# Substitutions in a minibinder against the lipoprotein GfcB/YjbF

The target was the group 4 capsule polysaccharide lipoprotein GfcB/YjbF from Rhodanobacteraceae, or possibly one domain of it: MQAVRLAFHGETVHPTAESVAASPYYQLQANGPDGEAILVLGKVEDGRLGWYGQGDDIVFTRHGLLIKTVGFPENLEATLFSGADPFEQGLQHLAGPATYTRTMDFSPGFRGGIAMQATLTPGAMDDVDILGTIHHLRRYDEHLSGPAGSFTNRYWVDPADGFIWKSRQYAAPGFPLELIQLRPYTGNAS

The starting design was a minibinder of 91 residues: MTELQLRVAANRVVLDEFEQILEARGPTGNEVTFLRFAQRILGDIEEMAGRNPKSAREQLRVWREALKRMMERSGVDYDEHLARVARELRR

Computed backbone of the complex, before any changes:
Amino acid sequence: MQAVRLAFHGETVHPTAESVAASPYYQLQANGPDGEAILVLGKVEDGRLGWYGQGDDIVFTRHGLLIKTVGFPENLEATLFSGADPFEQGLQHLAGPATYTRTMDFSPGFRGGIAMQATLTPGAMDDVDILGTIHHLRRYDEHLSGPAGSFTNRYWVDPADGFIWKSRQYAAPGFPLELIQLRPYTGNAS
Amino acid sequence: MTELQLRVAANRVVLDEFEQILEARGPTGNEVTFLRFAQRILGDIEEMAGRNPKSAREQLRVWREALKRMMERSGVDYDEHLARVARELRR
């Protein structure tokens, strides 16, 4: 018996422009070690977006940064920056590598307050196909290392406005989530 | 009852009426999935409405947008249902 709850149940998903349009929700695809799912936007709170799966799983983002997960075998509970947050400032404004500390809390277990050293580096332009549309995006690599180990998050960013269309972000060391915007929530109101 | 609480309560009734309409017809798989998310998210909005009304209003706007779209696709007039229910709740 698999004792660990699988948030995505080993499933795969194959969204299309048509299937995404058929749902009334804003949608984020999440691909992880335990399968793939289409998440829907269910919570908006002070810039924090809560993306709901069909189970008890939720992925929280802010400015495209993964900030918390719920209902996965391993979860990011919190992350804090030692100074200015480059994701809030907009990655498109980063001229060269930046270094900072992220303090991260993980579960299960008592793995809170873990100081992780980060280097965020602008990279090459990539062509990324989302629902049949090619997006011309700049890759940014965020290498983190510290007491929890080492891993690299990656972000594909629209250079015009800083929007993160795709990313690979670790909810915990060894637990990556690929996140893809299918019908983005902009929150643009004047 | 605050204006926000009244709006949330009205939308609860509209969602429940829509669910009854769909159950009577036999809902599609997409409609079942929609209802599951809609019920769960509205519950979270109800919980938040007193504690963080600014965020609850933003969440309700996004939530009702989805409900209205789904009701229209199903041939049910969201605005008519909401107006009637809102009027009755103010009595």
């Amino acid at each position: 018996m698999q004792a660990v709850r699988l948030a995505f149940h080993g499933e795969t998903v194959h969204p299309t422009a048509e299937s995404v349009a058929a749902s009334p929700y804003y949608q984020l695809q999440a691909n992880g070690p335990d399968g793939e799912a289409i998440l829907v936007l269910g919570k908006v709170e002070d810039g924090r977006l809560g993306w709901y799966g069909q189970g008890d799983d939720i992925v929280f983002t802010r400015h495209g940064l993964l900030i918390k997960t719920v209902g996965f075998p391993e979860n990011l509970e919190a992350t804090l920056f030692s100074g200015a947050d480059p994701f809030e400032q907009g990655l498109q404004h980063l001229a060269g590598p930046a270094t900072y500390t992220r303090t991260m809390d993980f579960s299960p277990g008592f793995r809170g307050g873990i100081a992780m050293q980060a280097t965020l580096t602008p990279g090459a332009m990539d062509d990324v196909d989302i629902l049949g549309t090619i997006h011309h995006l700049r890759r940014y690599d965020e290498h983190l290392s510290g007491p929890a180990g080492s891993f690299t998050n990656r972000y594909w960013v629209d250079p015009a406005d800083g929007f993160i269309w795709k990313s690979r972000q670790y909810a915990a060391p060894g637990f990556p989530l690929e996140l893809i915007q299918l019908r983005p929530y902009t929150g643009n109101a004047s | 009852m605050t204006e926000l609480q009244l709006r949330v309560a009205a939308n609860r009734v509209v969602l429940d009426e829509f669910e009854q309409i769909l159950e009577a017809r036999g809902p599609t798989g997409n409609e079942v999935t929609f209802l599951r998310f809609a019920q769960r998210i509205l519950g979270d909005i109800e919980e938040m409405a007193g504690r963080n009304p600014k965020s609850a209003r933003e969440q309700l706007r996004v939530w009702r947008e989805a409900l209205k779209r789904m009701m229209e696709r199903s041939g049910v007039d969201y605005d008519e249902h909401l107006a009637r229910v809102a009027r009755e709740l103010r009595r």

The site on the target centred on strands bearing V40 through E45 and Y52. Around them lay loops carrying P24, Y25 and Y26, the acidic D46, the stretch from G53 to D57, and Y185. The binder faced this surface with its second and third helices. All structures and outcomes were computed rather than measured, with each substitution judged by how its modelled interface compared with that of the current lead, the best design up to that point.

Trial 1. F37→I was made in helix 2 of the starting design, where the phenylalanine lay against target residues Y25, V40, Y52, G53 and Q54. The substitution was predicted to weaken binding greatly and was set aside. Isoleucine reached only Y25 and V40, which suggested that a shorter, branched side chain could not span the surface covered by the ring.

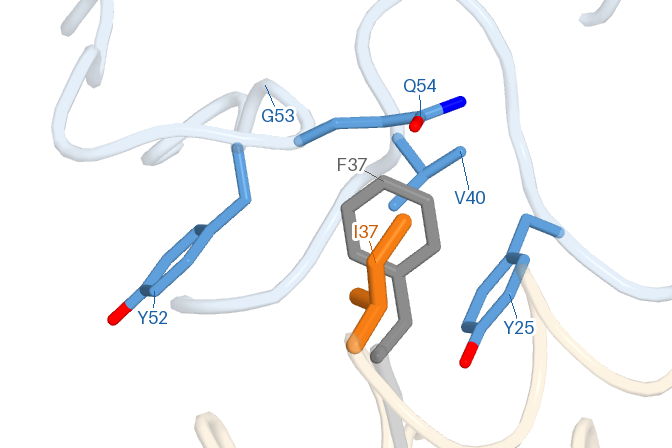
F37→I beside target Y25, V40, Y52, G53 and Q54, with the old side chain in gray, the new one in orange and target residues in blue. Throughout, dashed lines are the polar contacts of just the one model drawn; the text follows the consensus of the predictions, so the two can differ.

Trial 2. A66→L enlarged a helix 3 alanine that rested on target P24 and Y25. The variant was about level with the current lead by the score and was not kept. Leucine touched the same pair. Elsewhere, binder F34 lost its hold on that pair, while binder R51 and N52 gained polar contacts with target E45 and D46, so gains and losses may have cancelled.

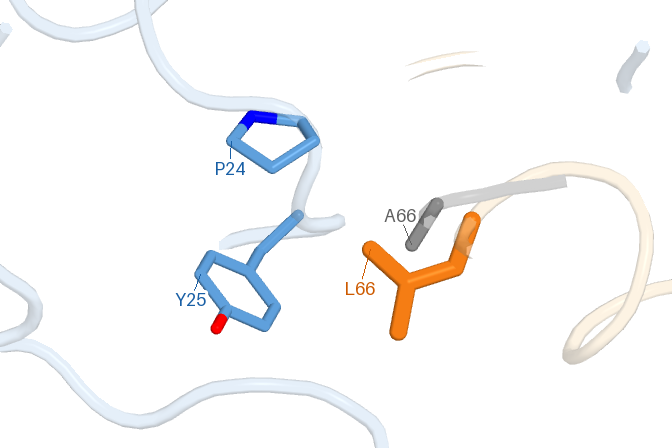
A66→L with target P24 and Y25.

Trial 3. Q59→E put a negative charge on helix 3, where glutamine lay against target K43 and V44. Predicted binding was essentially unchanged, and glutamine stayed. Glutamate preserved both contacts and added a hydrogen bond to the V44 backbone, while binder D44 formed a salt bridge with target K43. The cost of partly burying a charge may have offset these additions.

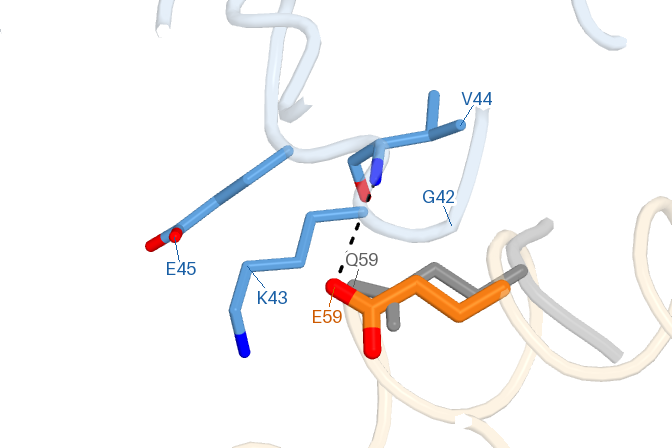
Q59→E alongside target G42, K43, V44 and E45.

Trial 4. D44→Q replaced a helix 2 aspartate that was hydrogen-bonded to target Y52. By the model, this variant was far less likely to bind, and it was dropped. Glutamine still bonded to Y52 and also pressed against it, while binder F37 lost contact with that tyrosine. Aspartate's charge or shorter reach may have mattered, but the contacts did not explain so large a penalty.

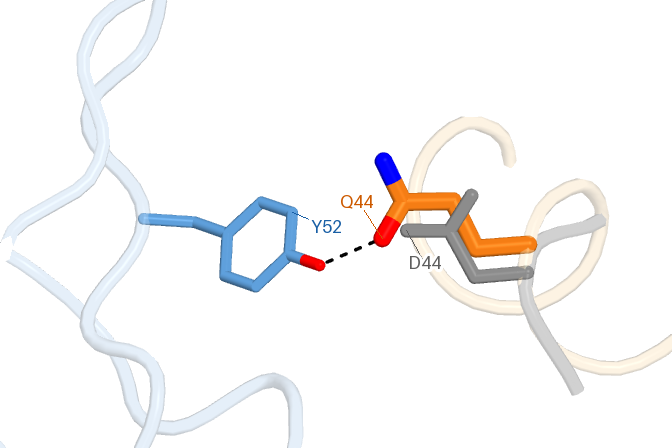
D44→Q next to target Y52.

Trial 5. M48→D exchanged a helix 2 methionine, which only grazed target K43, for a short acidic residue. The substitution was predicted to strengthen binding, and the variant became the current lead. Aspartate formed a salt bridge with K43, although binder Q59 lost contact with target V44. A complementary charge probably served the lysine better than a loosely placed hydrophobic chain had.

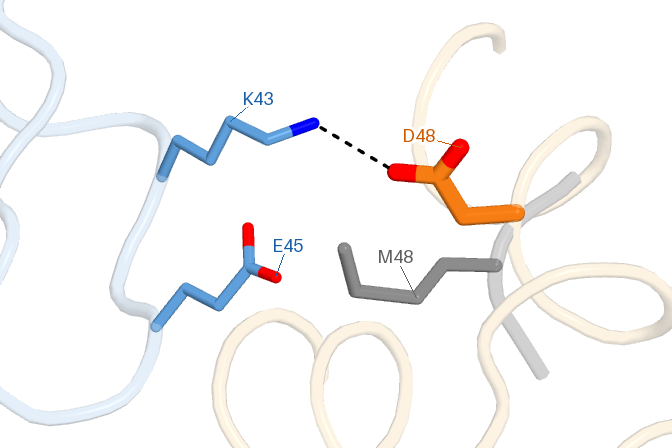
M48→D with target K43 and E45.

Trial 6. A66→W, made in the lead now carrying D48, placed the largest side chain where alanine met target P24 and Y25. It was far inferior by the score and was rejected. The model could not settle on a reliable bound arrangement, so no new contacts could be assigned. Since leucine had been tolerated, tryptophan probably exceeded the room available.

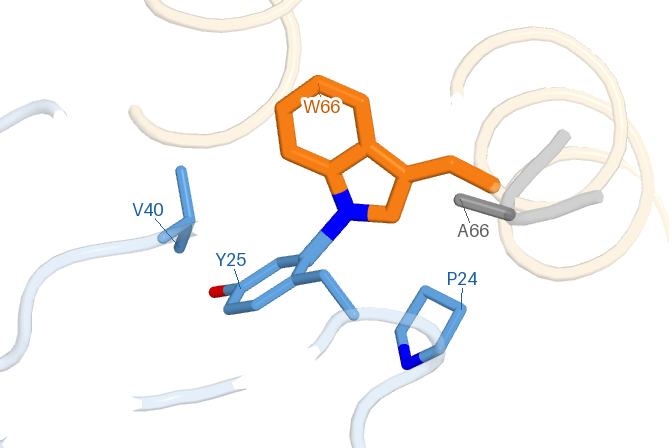
A66→W near target P24, Y25 and V40.

Trial 7. R61→G removed a helix 3 side chain that only brushed target A189. The substitution was predicted to be harmless but offered no advantage, so arginine remained. Glycine made no consistent contact with the target, and the arginine had apparently contributed little to the interface.

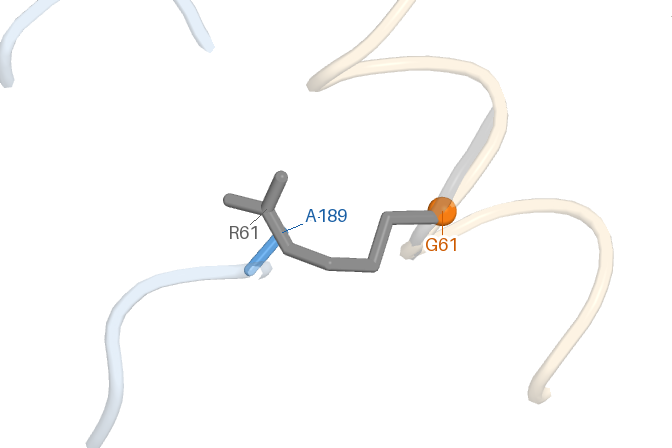
R61→G with target A189.

Trial 8. R40→H altered a helix 2 arginine that lay against target Y52 and D56 and hydrogen-bonded to the backbone of G53 and G55. The variant was about as likely to bind, by the model, and the current lead stood. Histidine retained only the contact with Y52. The lost hydrogen bonds may have been worth little because water can satisfy an exposed loop backbone equally well.

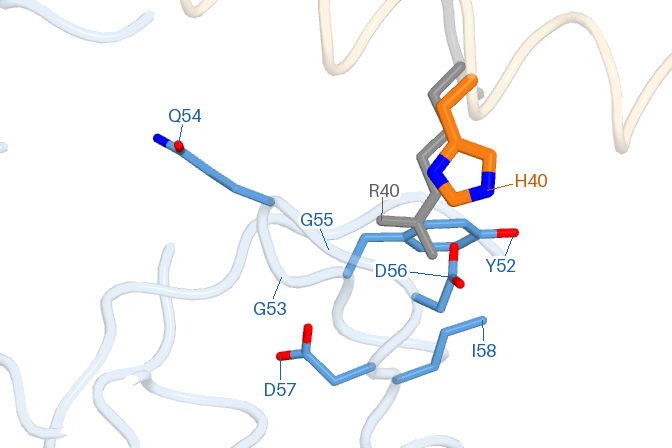
R40→H beside the target segment from Y52 to I58.

Trial 9. A38→W added bulk in helix 2, at an alanine whose backbone hydrogen-bonded to target Y25. The model predicted much weaker binding, and alanine was retained. No trustworthy placement emerged for this variant, leaving its contacts unknown. The helix probably passed too close to the tyrosine to admit an indole ring.

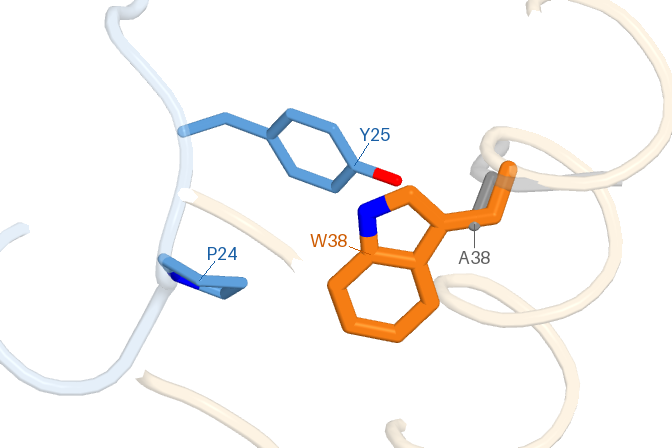
A38→W with target P24 and Y25.

Trial 10. R69→K changed a helix 3 arginine that touched target P24, hydrogen-bonded to its backbone and sat near the similarly charged target R183. The substitution was neutral by the score and was not adopted. Lysine lacked the hydrogen bond but kept the packing and the charge, which probably made it an adequate replacement. Binder F37 also lost contact with target Y52, so that loss alone need not be costly.

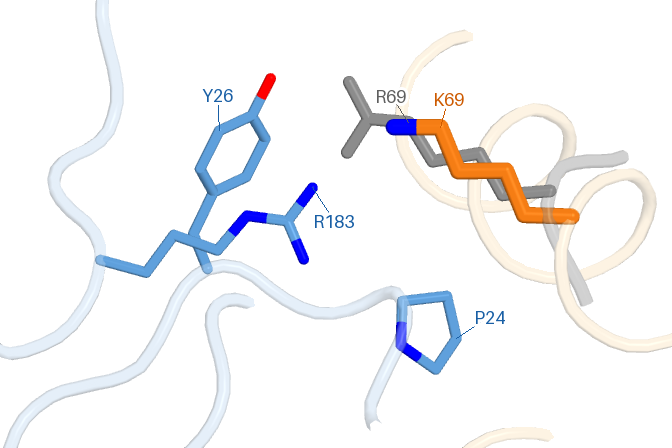
R69→K among target P24, Y26 and R183.

Trial 11. K54→R exchanged one basic residue for another in helix 3, where lysine formed a salt bridge with target D46. Predicted binding hardly moved, and the current lead kept its lysine. Arginine made the same bridge, suggesting that either positive group could do the job.

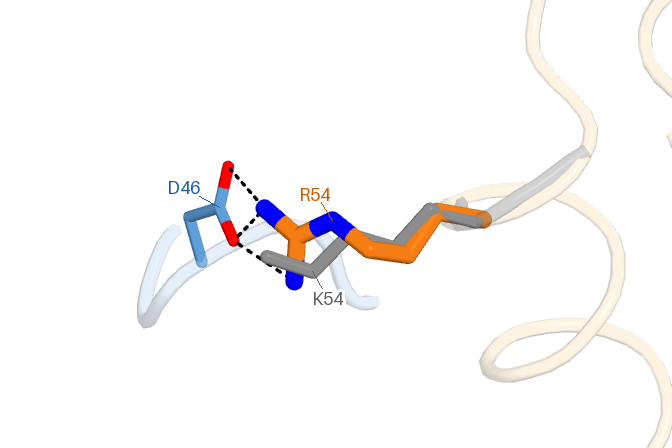
K54→R next to target D46.

Trial 12. N30→T replaced a helix 2 asparagine that made only glancing contact with target A22. The variant was comparable by the score and was not carried forward. Threonine was just as loosely associated with A22, and the position was probably too peripheral for this exchange to matter.

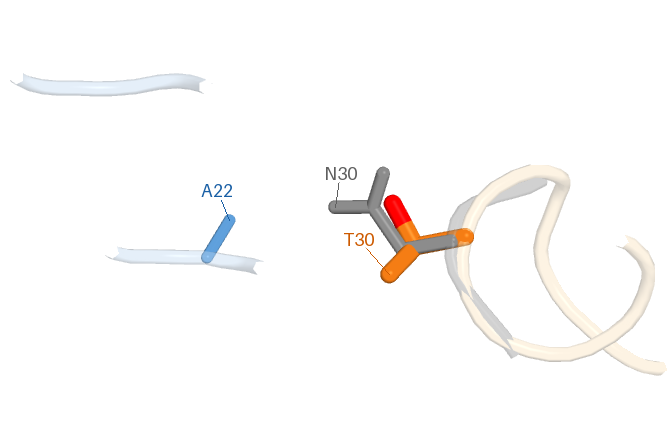
N30→T with target A22.

Trial 13. R73→V shortened a helix 3 residue that hydrogen-bonded to the backbone of target A21 and A22. The change was predicted to be harmless, though no improvement, and arginine stayed. Valine had no lasting target contact, and binder K54 also lost its salt bridge with target D46. Both interactions seemed dispensable, perhaps because they were exposed to solvent.

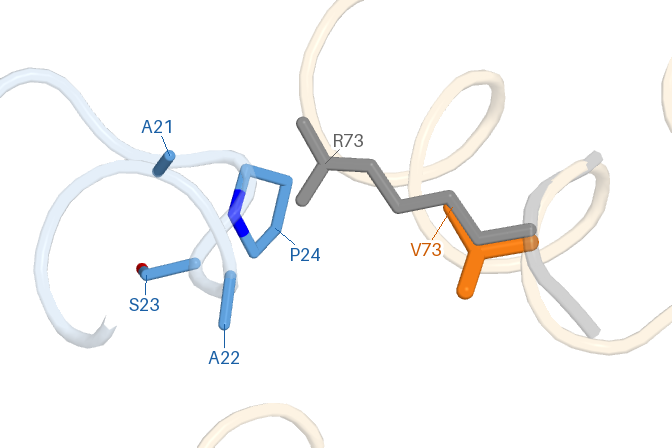
R73→V beside target A21, A22, S23 and P24.

Trial 14. E58→W replaced a helix 3 glutamate that rested on target V44 and hydrogen-bonded to the backbone of target D46, close to that residue's negative charge. The substitution was predicted to be harmful and was discarded. Tryptophan only skimmed target V44 and Y185. Losing the packing and the hydrogen bond apparently outweighed any relief from charge repulsion.

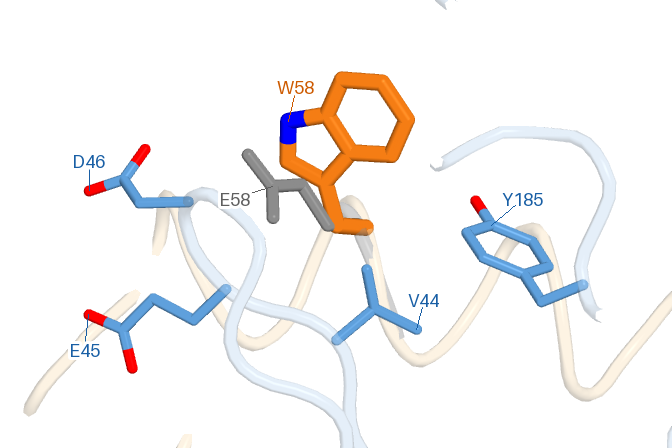
E58→W with target V44, E45, D46 and Y185.

Trial 15. Q59→K introduced a positive charge where the current lead's glutamine lay against target K43. The variant was less likely to bind, by the model, and was not kept. The new lysine still touched K43, but binder D48 lost its salt bridge to that residue, and binder F34 and F37 each lost an interaction. Despite new contacts from binder K54, S55 and V62, a second positive charge probably upset the pairing around target K43.

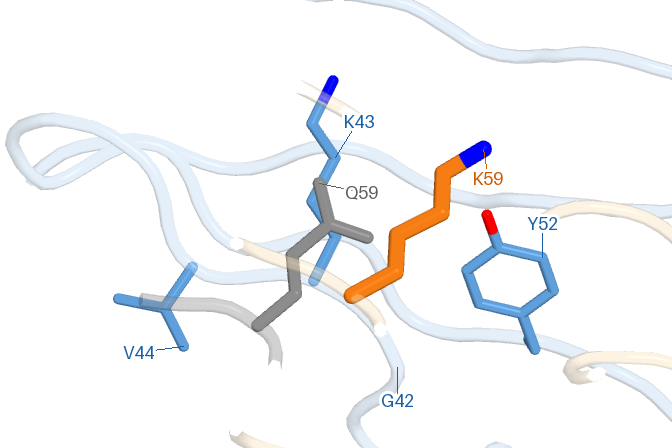
Q59→K near target G42, K43, V44 and Y52.

Trial 16. Q59→S put a small polar residue in place of the same glutamine against target K43. This substitution was predicted to strengthen binding greatly, and it joined D48 in the current lead. Serine hydrogen-bonded to the backbone of target V44, while binder K54, E58 and V62 gained packing against target D46, E45 and L41, respectively. Glutamate had also bonded to that backbone in trial 3, without benefit, so serine's small size probably mattered, perhaps by letting helix 3 settle closer to the strand.

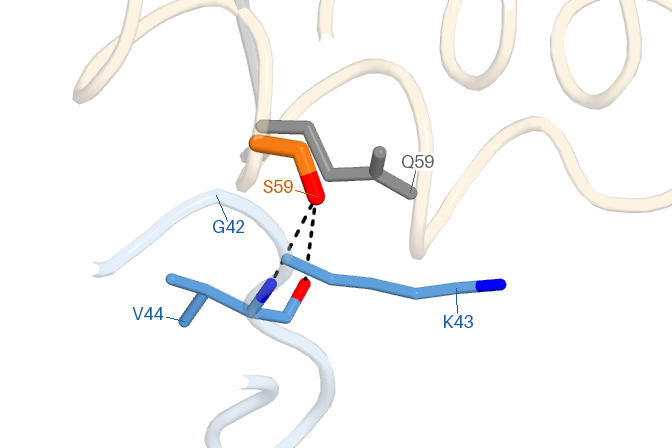
Q59→S alongside target G42, K43 and V44.

Trial 17. V62→W enlarged a helix 3 valine nestled among target Y26, L41 and Y185. The variant was far inferior to the current lead by the score, and valine remained. Tryptophan touched target Y26, V44, Y185, G187 and N188 and hydrogen-bonded to Y185, but no longer met L41. Binder E65 lost its contacts with target Y26, and binder F37 parted from target Y52. The large ring probably gained its contacts by disturbing the surrounding fit.

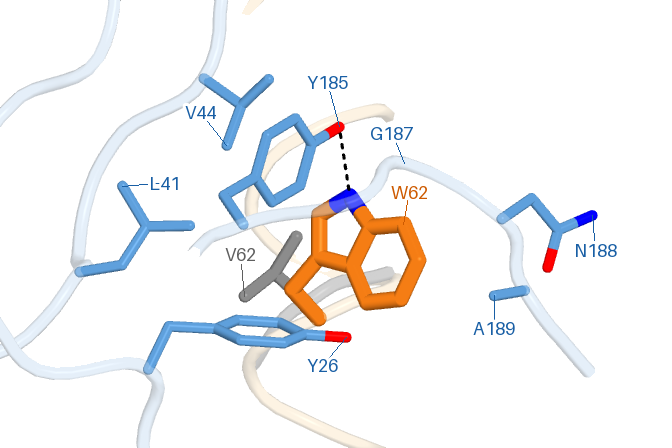
V62→W among target Y26, L41, V44, Y185, G187 and N188.

Trial 18. R61→G was repeated in the lead carrying S59, where the arginine lightly touched target Y185, N188 and S190. Predicted binding was again about the same, and the substitution was not adopted. Glycine made only faint contact with target A189 and S190, consistent with a marginal role for this position in both backgrounds.

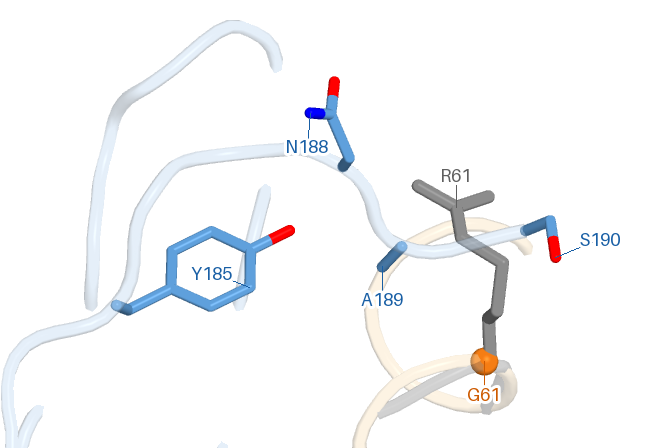
R61→G with target Y185, N188, A189 and S190.

The best design overall was that of trial 16, which combined M48→D and Q59→S. It was far superior to the start by the score, and its interface was modelled with confidence.

Its sequence was: MTELQLRVAANRVVLDEFEQILEARGPTGNEVTFLRFAQRILGDIEEDAGRNPKSARESLRVWREALKRMMERSGVDYDEHLARVARELRR

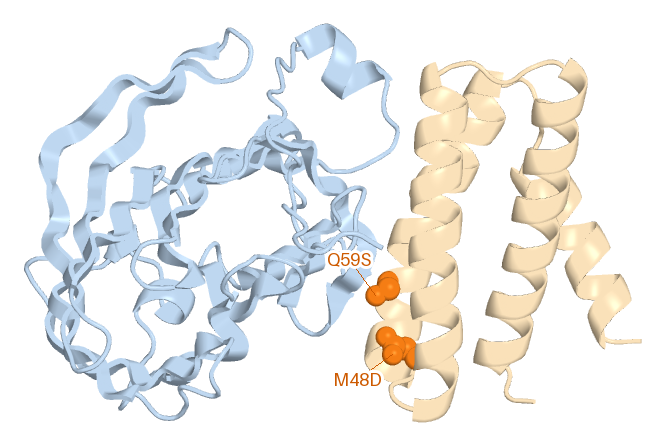
The whole final complex, with the target in pale blue, the binder in pale orange and the side chains that differ from the start as orange spheres.

Taken together, the predictions favored a binder with two helices fitted closely against the target's strands and its P24 to Y26 loop. On binder helix 2, they favored an aromatic ring at position 37 to span target Y25, V40 and Y52 through Q54, aspartate at 44 facing target Y52, and an acid at 48 to pair with target K43. On helix 3, they favored glutamate at 58 beside the backbone of target D46, a small hydrogen-bonding residue such as serine at 59 beside target V44, and a compact hydrophobic residue at 62 among target Y26, L41 and Y185. Alanine suited binder position 38, and either alanine or leucine suited 66.

Binder positions 30, 40, 54, 61, 69 and 73 each tolerated the one replacement tried, even where hydrogen bonds were lost. The predictions argued against tryptophan at 38, 58, 62 or 66, isoleucine at 37, glutamine at 44, and a positive charge at 59 next to target K43. On this modelled surface, suitable size and complementary charge appeared to count for more than added bulk.